# A nanobody against limonene-1,2-epoxide hydrolase

The target is limonene-1,2-epoxide hydrolase from Mycobacteriaceae. Its site combines a proline-rich stretch near the N-terminus, a helical surface with both hydrophobic and charged side chains, and a neighbouring strand. All structures and outcomes described here are computed, and none comes from an experiment.

Target sequence: MTDDAPDPPLPIATDHTAIVQKFLFAMAEQDFDTIESLAAPDLVWQNVGLPTLRGRSRIMKLLRRGEGKFGFLVKFHRIAADERSREERSGTDERSREGQTGTGSTVLTERTDALIFGPLRLQFWVCGTFEINDAGQITLWRDYFDFFDAMVKAPLRAVAGLAVPSLRPTF

Starting nanobody (VHH): EVQLVESGGGLVQPGRSLTLSCAASGSDISRLSLGWYRQAPGKQRELVAAILSENIVYADSVKGRFTISRDNAKNSIYLQMNSLRPEDTALYYCARLRLSKDTVDYWGQGTQVTVSS

Folding the sequences together gives this model.
Amino acid sequence: MTDDAPDPPLPIATDHTAIVQKFLFAMAEQDFDTIESLAAPDLVWQNVGLPTLRGRSRIMKLLRRGEGKFGFLVKFHRIAADERSREERSGTDERSREGQTGTGSTVLTERTDALIFGPLRLQFWVCGTFEINDAGQITLWRDYFDFFDAMVKAPLRAVAGLAVPSLRPTF
Amino acid sequence: EVQLVESGGGLVQPGRSLTLSCAASGSDISRLSLGWYRQAPGKQRELVAAILSENIVYADSVKGRFTISRDNAKNSIYLQMNSLRPEDTALYYCARLRLSKDTVDYWGQGTQVTVSS
């Protein structure tokens, strides 16, 4: 089909959860320009238990160094945005109103992520917290994963999949 | 560049089943986001089912009746359509999705499904 009609809607949500989905799908597609456009200048990237990385420029430099070195895939099991109004985090007198302070939009995810190194597929559970500012950019990217799952079980599953293709981890 | 060729369309009676196939060439589909869309006469093209980086989604109107699947060895995706209804009549397209860009990169030529007595 080569007509001029607008593309039909993609199967992604249209709220702040869509921003997080696009960010992680851009990771999977190695679309670093899109990743950067969705990252706030003061982005904080946390993998809990490891040192925190701060600053979009530094984080993007690290991500771009990984280009072409491995693949990334993501399966969303759950994704939810905080139901608090974005107006609660505006410049109005937010600290004294209704007992809640204005915070950025928060998106929570439960995922399975996969890192692909040639035939090796390292697949592990991740829960993540994302904060999003008024400009629709991510200010916090915090992933939680269990070190035993990620460092022991996932490599064992990956190796088993090399030896017996039917055991290869999949979503 | 990926090329997508749909097949399996036809005329079927209501309540019957049909399987659509989409064979890909020019690229390995194992990590691509691919989907099925349909366009009924006089209506806009709409999503039916998709595999988004291995995440499966369905339109509400087909959930429970249609199943999308991927066979990486045959470099193909499939749409199993059960309990077909006259409102499922449409031209069905296979599409390669670029989620980071909010675009469809490639459309197949389409295969007609007609559900009529």

Residues are numbered sequentially along each chain, without an antibody numbering scheme. In the starting design, the binder's CDR3 lies against target Lys22, Phe25, Glu29 and Asp31, while CDR2 reaches the target strand at Val74 to Phe76. CDR1 touches target Leu73, and framework residues meet the N-terminal prolines. Each trial makes a mutation in the template, meaning the best design so far, and is compared with it.

## The CDR3 and CDR2 loops

Trial 1 makes L99N in CDR3, and predicted affinity falls sharply. Binder Leu99 rests against target Ile12 and Phe25, with its backbone hydrogen bonded to target Glu29. The asparagine variant cannot be placed reliably, so its contacts are unknown. A small polar amide is probably a poor match for those hydrophobic neighbours.

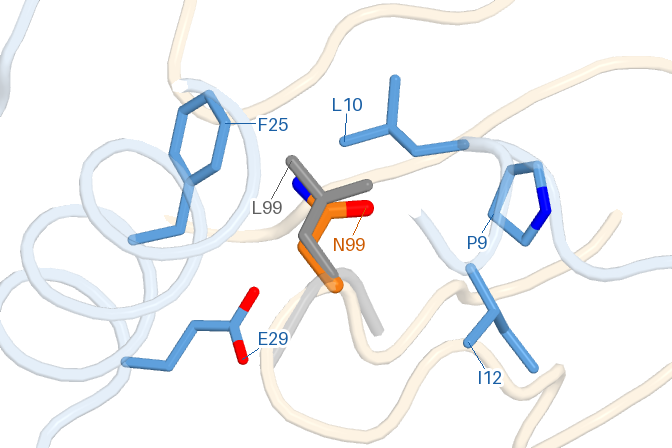
L99N near target Ile12, Phe25 and Glu29, with the old side chain gray, the new one orange and target residues blue. Dashes in these pictures mark polar contacts in a single prediction; the discussion ignores those that don't recur across predictions.

In trial 2, N55Q in CDR2 is predicted to be tolerated, without displacing the template. Binder Asn55 hydrogen bonds to the backbone of target Val74 and Phe76 and lies against Lys75. The longer glutamine gives up the Val74 bond but keeps the rest, and binder Glu54 gains contact with target Leu73. Either amide seems able to serve this strand.

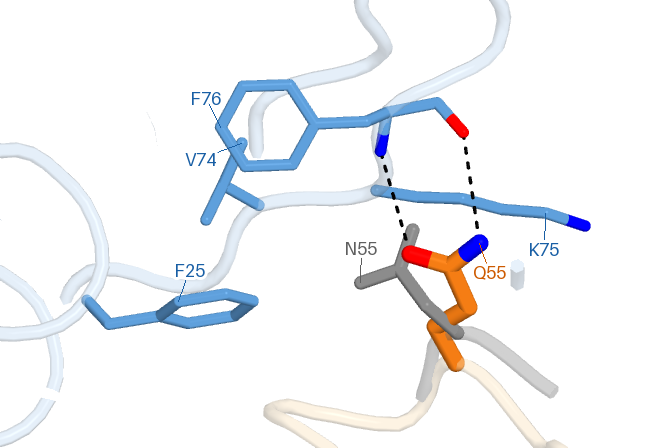
N55Q beside target Val74, Lys75 and Phe76.

L99R, in trial 3, scores below the template. Arginine retains the contact with target Phe25 and the backbone bond to Glu29, but leaves Ile12. Binder Leu52 also comes away from target Pro11 and Phe25. A long, charged side chain appears to fit this nonpolar patch less well than leucine.

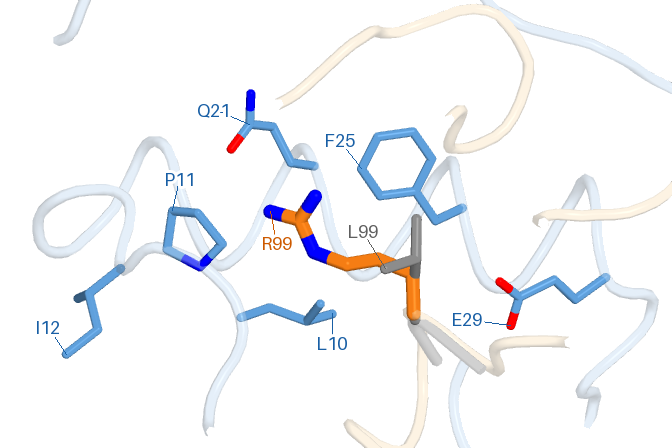
L99R with target Pro11, Ile12, Phe25 and Glu29.

Predicted binding is weaker with E54F in trial 4. Binder Glu54 forms a salt bridge with target Arg121 and touches Phe171. Phenylalanine lies against target Leu73 and Phe171 but cannot form the bridge. The bond from binder Asn55 to target Val74 also disappears, as does the backbone bond from binder Ser100 to target Glu29, suggesting that the ring disturbs the wider fit.

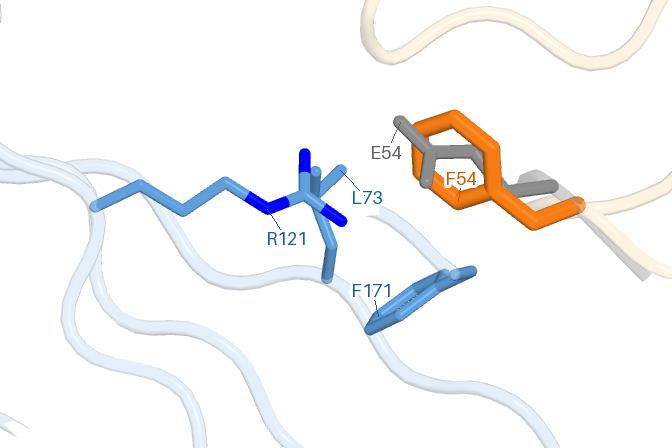
E54F among target Leu73, Arg121 and Phe171.

Trial 5, D102G in CDR3, leaves predicted affinity about level, and the template stays. Glycine removes the salt bridge to target Lys22 and only grazes target Leu10, while binder Leu99 loses contact with target Ile12. The bridge may contribute little, as is common for charge pairs exposed to water.

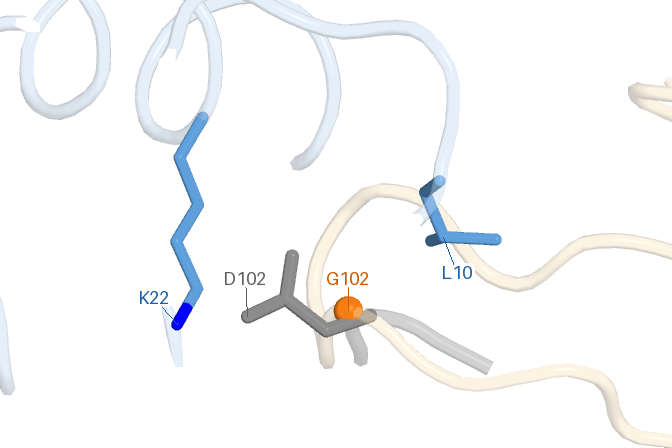
D102G with target Leu10 and Lys22.

The L99T variant of trial 6 is inferior by the score. Threonine keeps leucine's contacts, reaches target Leu10 and adds a hydrogen bond to target Glu29, although binder Arg45 leaves target Pro8. These contacts do not readily explain the decline. Leucine may simply bury more nonpolar surface than the shorter, partly polar threonine.

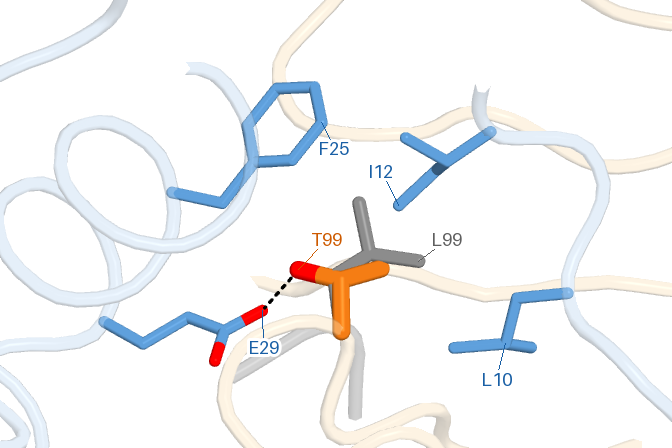
L99T near target Leu10, Ile12, Phe25 and Glu29.

## CDR2 between helix and strand

With S53N in trial 7, predicted affinity rises, and this design becomes the template. Binder Ser53 touches only target Phe25. Asparagine keeps that contact, extends to target Leu73 and hydrogen bonds to the backbone of Val74. Linking helix and strand in this way apparently outweighs the lost contact between binder Leu52 and target Phe25.

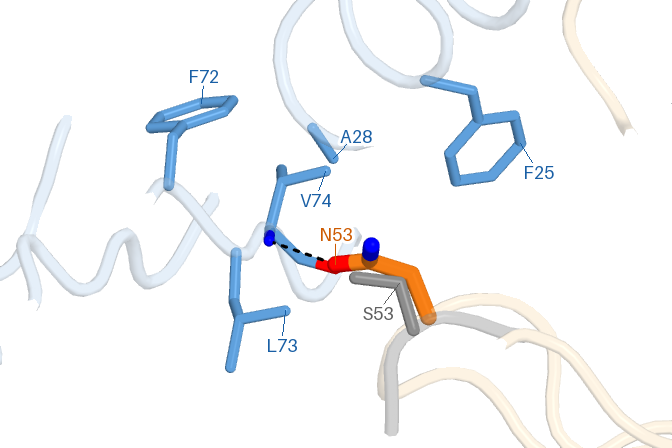
S53N with target Phe25, Leu73 and Val74.

Trial 8 puts E54F into the template carrying Asn53, where it is predicted to be severely damaging. Here binder Glu54 rests against target Lys75 and Phe171, without the Arg121 bridge. Phenylalanine keeps those contacts and adds target Leu73, but binder Asn55 again loses its bond to target Val74. Since the mutation does harm whether or not there is a bridge to lose, the ring's bulk or shape is the likelier cause.

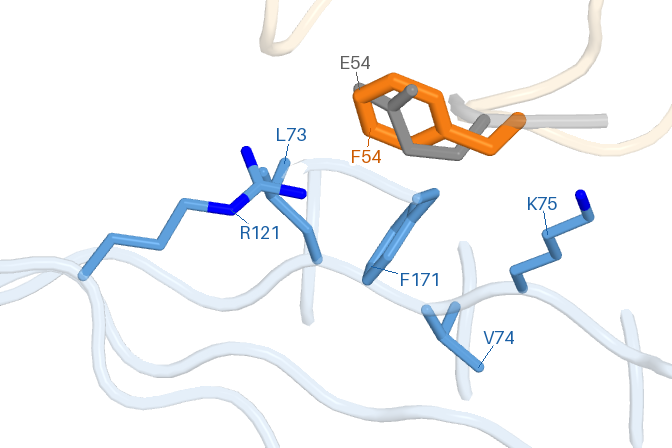
E54F beside target Leu73, Val74, Lys75 and Phe171.

## CDR3 and the acidic patch

R98K in trial 9 scores about the same as the template and is not kept. Binder Arg98 leans on target Glu29, whereas lysine only brushes target Leu10, Glu29 and Asp31. The positive charge is conserved, and the closer contact made by arginine seems to add little.

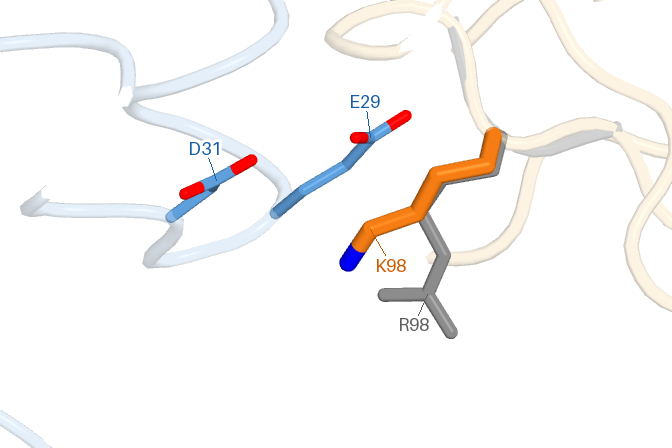
R98K near target Glu29 and Asp31.

Predicted binding is far weaker in trial 10, with K101Y. Binder Lys101 forms a salt bridge with target Asp31, which a neutral aromatic ring cannot reproduce. The variant has no dependable modelled position on the target, so lost charge pairing and added bulk remain only possible explanations.

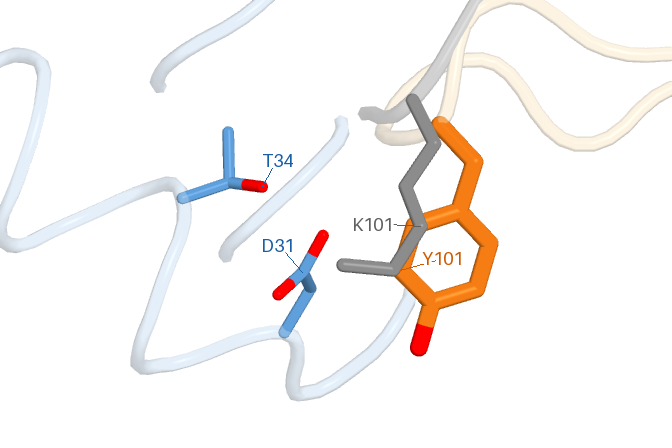
K101Y with target Asp31 and Thr34.

## The flanks of CDR2

Trial 11 introduces N55D, which scores far below the template. Aspartate gains a salt bridge with target Lys75 but loses the hydrogen bonds to the backbone of Val74 and Phe76. Binder Ser100 also loses its packing against target Asp31 and Thr34. Aspartate has nearly the shape of asparagine but lacks the amide NH2, which points to hydrogen bond donation as the job of this side chain.

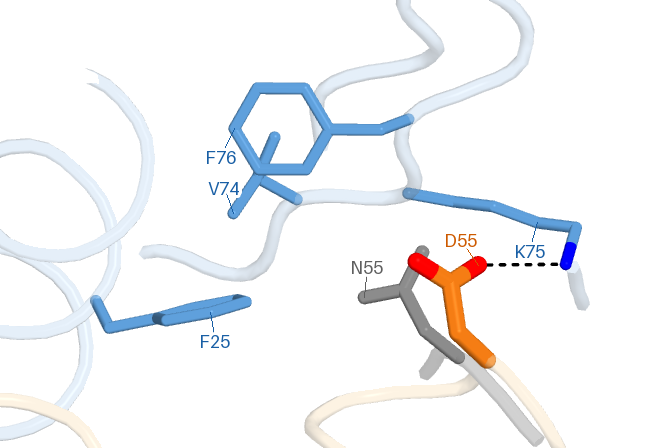
N55D alongside target Val74, Lys75 and Phe76.

In trial 12, N55V is predicted to be damaging. Valine stays against target Lys75, but its side chain cannot hydrogen bond to the strand. Binder Glu54 regains its bridge to target Arg121, while binder Asn53 leaves target Phe25. Nonpolar contact alone does not seem to replace the amide.

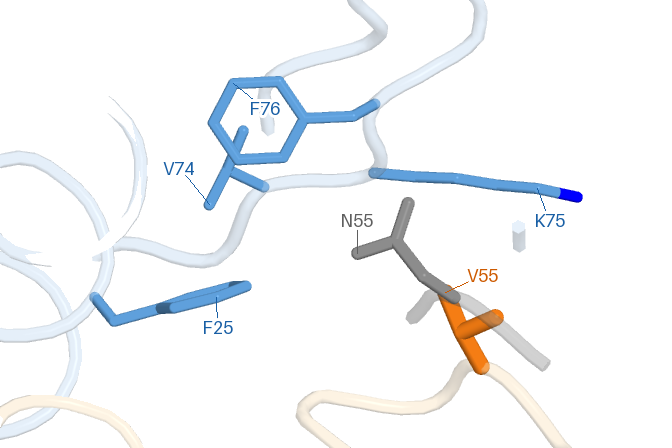
N55V with target Phe25, Val74, Lys75 and Phe76.

Predicted affinity falls with L52R in trial 13. Binder Leu52 sits against target Pro11, whereas arginine loses that contact and only skims target Phe25. The nonpolar proline ring is presumably better served by a compact hydrocarbon, and the new charge finds no partner.

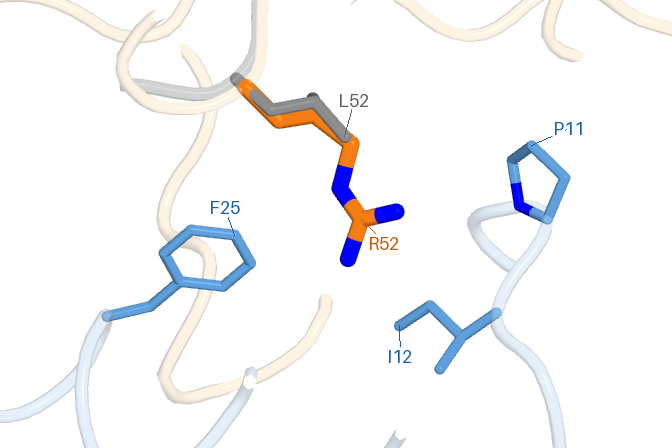
L52R near target Pro11, Ile12 and Phe25.

Trial 14, N55E, is inferior by the score. Glutamate loses the strand bonds and holds no stable contact with the target. The binder shifts, with its Leu47 and Leu52 leaving target Pro11. Salt bridges form from binder Glu54 to target Arg121 and from binder Arg98 to target Asp31, but evidently do not compensate. The contrast with glutamine, tolerated in the earlier template, again suggests that position 55 needs a donor.

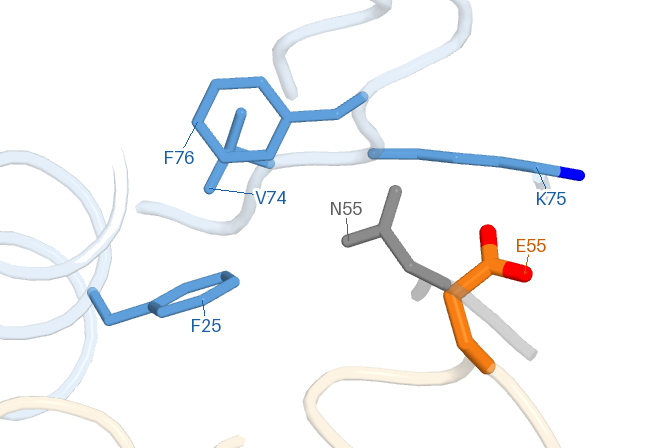
N55E beside target Val74, Lys75 and Phe76.

## Contacts across the three CDRs

T103R in trial 15 makes no appreciable difference to predicted binding, so the template keeps threonine. Binder Thr103, in CDR3, has only glancing contact with target Leu10, and arginine is similarly loose near target Asp7 and Leu10. No salt bridge forms, and the position appears peripheral.

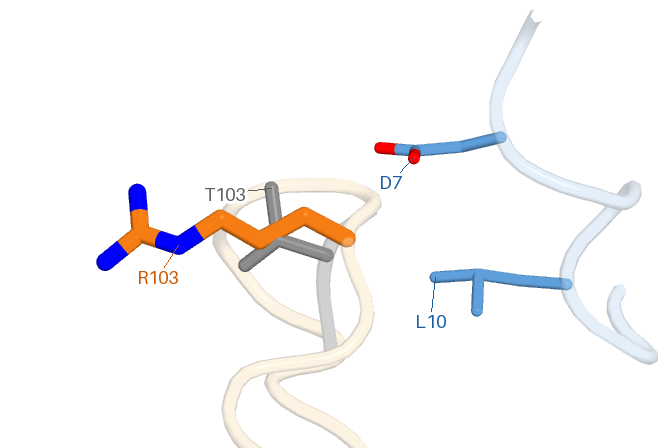
T103R with target Asp7 and Leu10.

In trial 16, E54L is predicted to be advantageous and joins S53N in the template. Leucine keeps glutamate's contacts with target Lys75 and Phe171 and adds Leu73 and Val74. Its backbone also hydrogen bonds to that of target Val74, while binder Asn55 loses its own bond there. Phenylalanine makes no such backbone pairing, so the smaller leucine may let the loop settle closer to the strand.

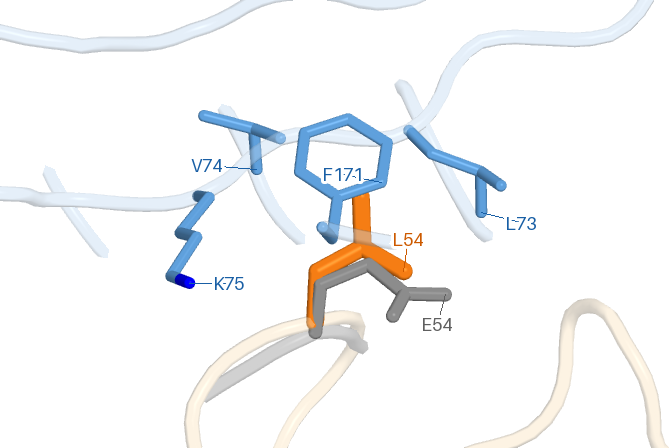
E54L among target Leu73, Val74, Lys75 and Phe171.

Trial 17 makes S100I in CDR3, and predicted affinity falls steeply. Binder Ser100 fits against target Ala26, Asp31 and Thr34 and hydrogen bonds to Glu29 and Asp31. Isoleucine touches target Lys22, Phe25, Ala26 and Thr34 but makes none of those bonds, and binder Lys101 loses its bridge to target Asp31. This acidic spot seems to call for a small side chain with a hydroxyl.

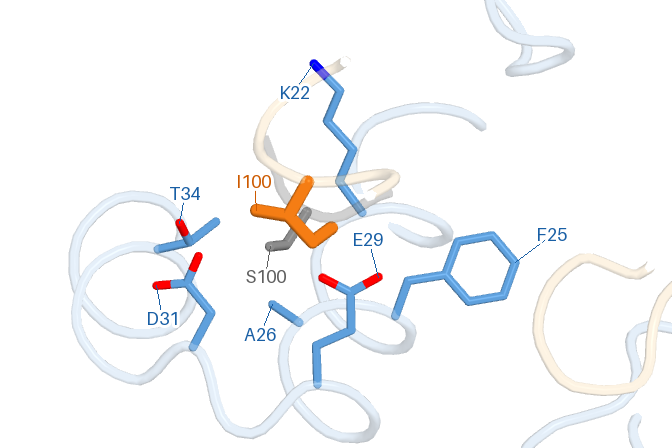
S100I with target Ala26, Glu29, Asp31 and Thr34.

R31I in CDR1, trial 18, scores above the template and is carried forward. Binder Arg31 touches target Leu73 and Ile116, and isoleucine retains only Leu73. In CDR2, the backbone of binder Leu54 gains a hydrogen bond to target Lys75, while binder Asn55 stops touching Lys75 and recovers its bond to target Val74. A compact, uncharged neighbour for Leu73 may help CDR2 align with the strand.

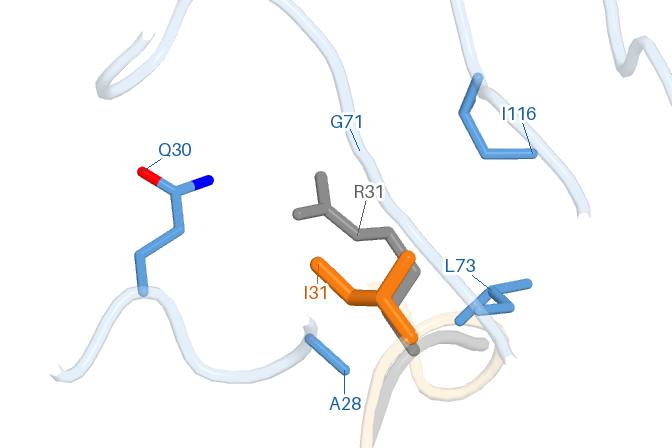
R31I near target Gly71, Leu73 and Ile116.

## The whole interface

The best design carries R31I/S53N/E54L. Its predicted binding is much stronger than that of the starting nanobody, and its interface is modelled with confidence.

Final sequence: EVQLVESGGGLVQPGRSLTLSCAASGSDISILSLGWYRQAPGKQRELVAAILNLNIVYADSVKGRFTISRDNAKNSIYLQMNSLRPEDTALYYCARLRLSKDTVDYWGQGTQVTVSS

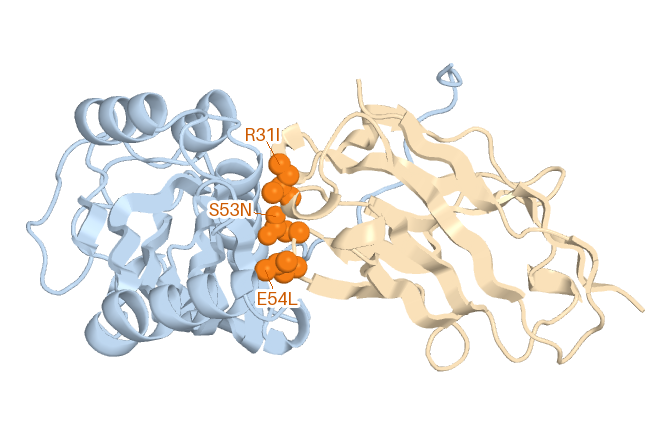
The final complex, with the target pale blue, the binder pale orange and the R31I/S53N/E54L side chains as orange spheres.

Along the target strand from Leu73 to Phe76, the predictions favor a binder that combines hydrogen bonds to the backbone with medium-sized aliphatic side chains. That means asparagine at binder position 53, leucine at 54, an amide at 55 and isoleucine at 31. On the helical side, they favor binder Leu99 against target Phe25, Ser100 bonded to target Glu29 and Asp31, and Lys101 paired with target Asp31. Binder Leu52 suits target Pro11. Binder positions 98, 102 and 103 each accept the one substitution tried, with no predicted gain.

The changes that the predictions disfavor in the binder are polar or charged residues at 99, arginine at 52, phenylalanine at 54, acids or valine at 55, isoleucine at 100 and tyrosine at 101. At positions 55 and 100 in particular, they favor keeping hydrogen bonds over trading them for a salt bridge or more hydrophobic bulk.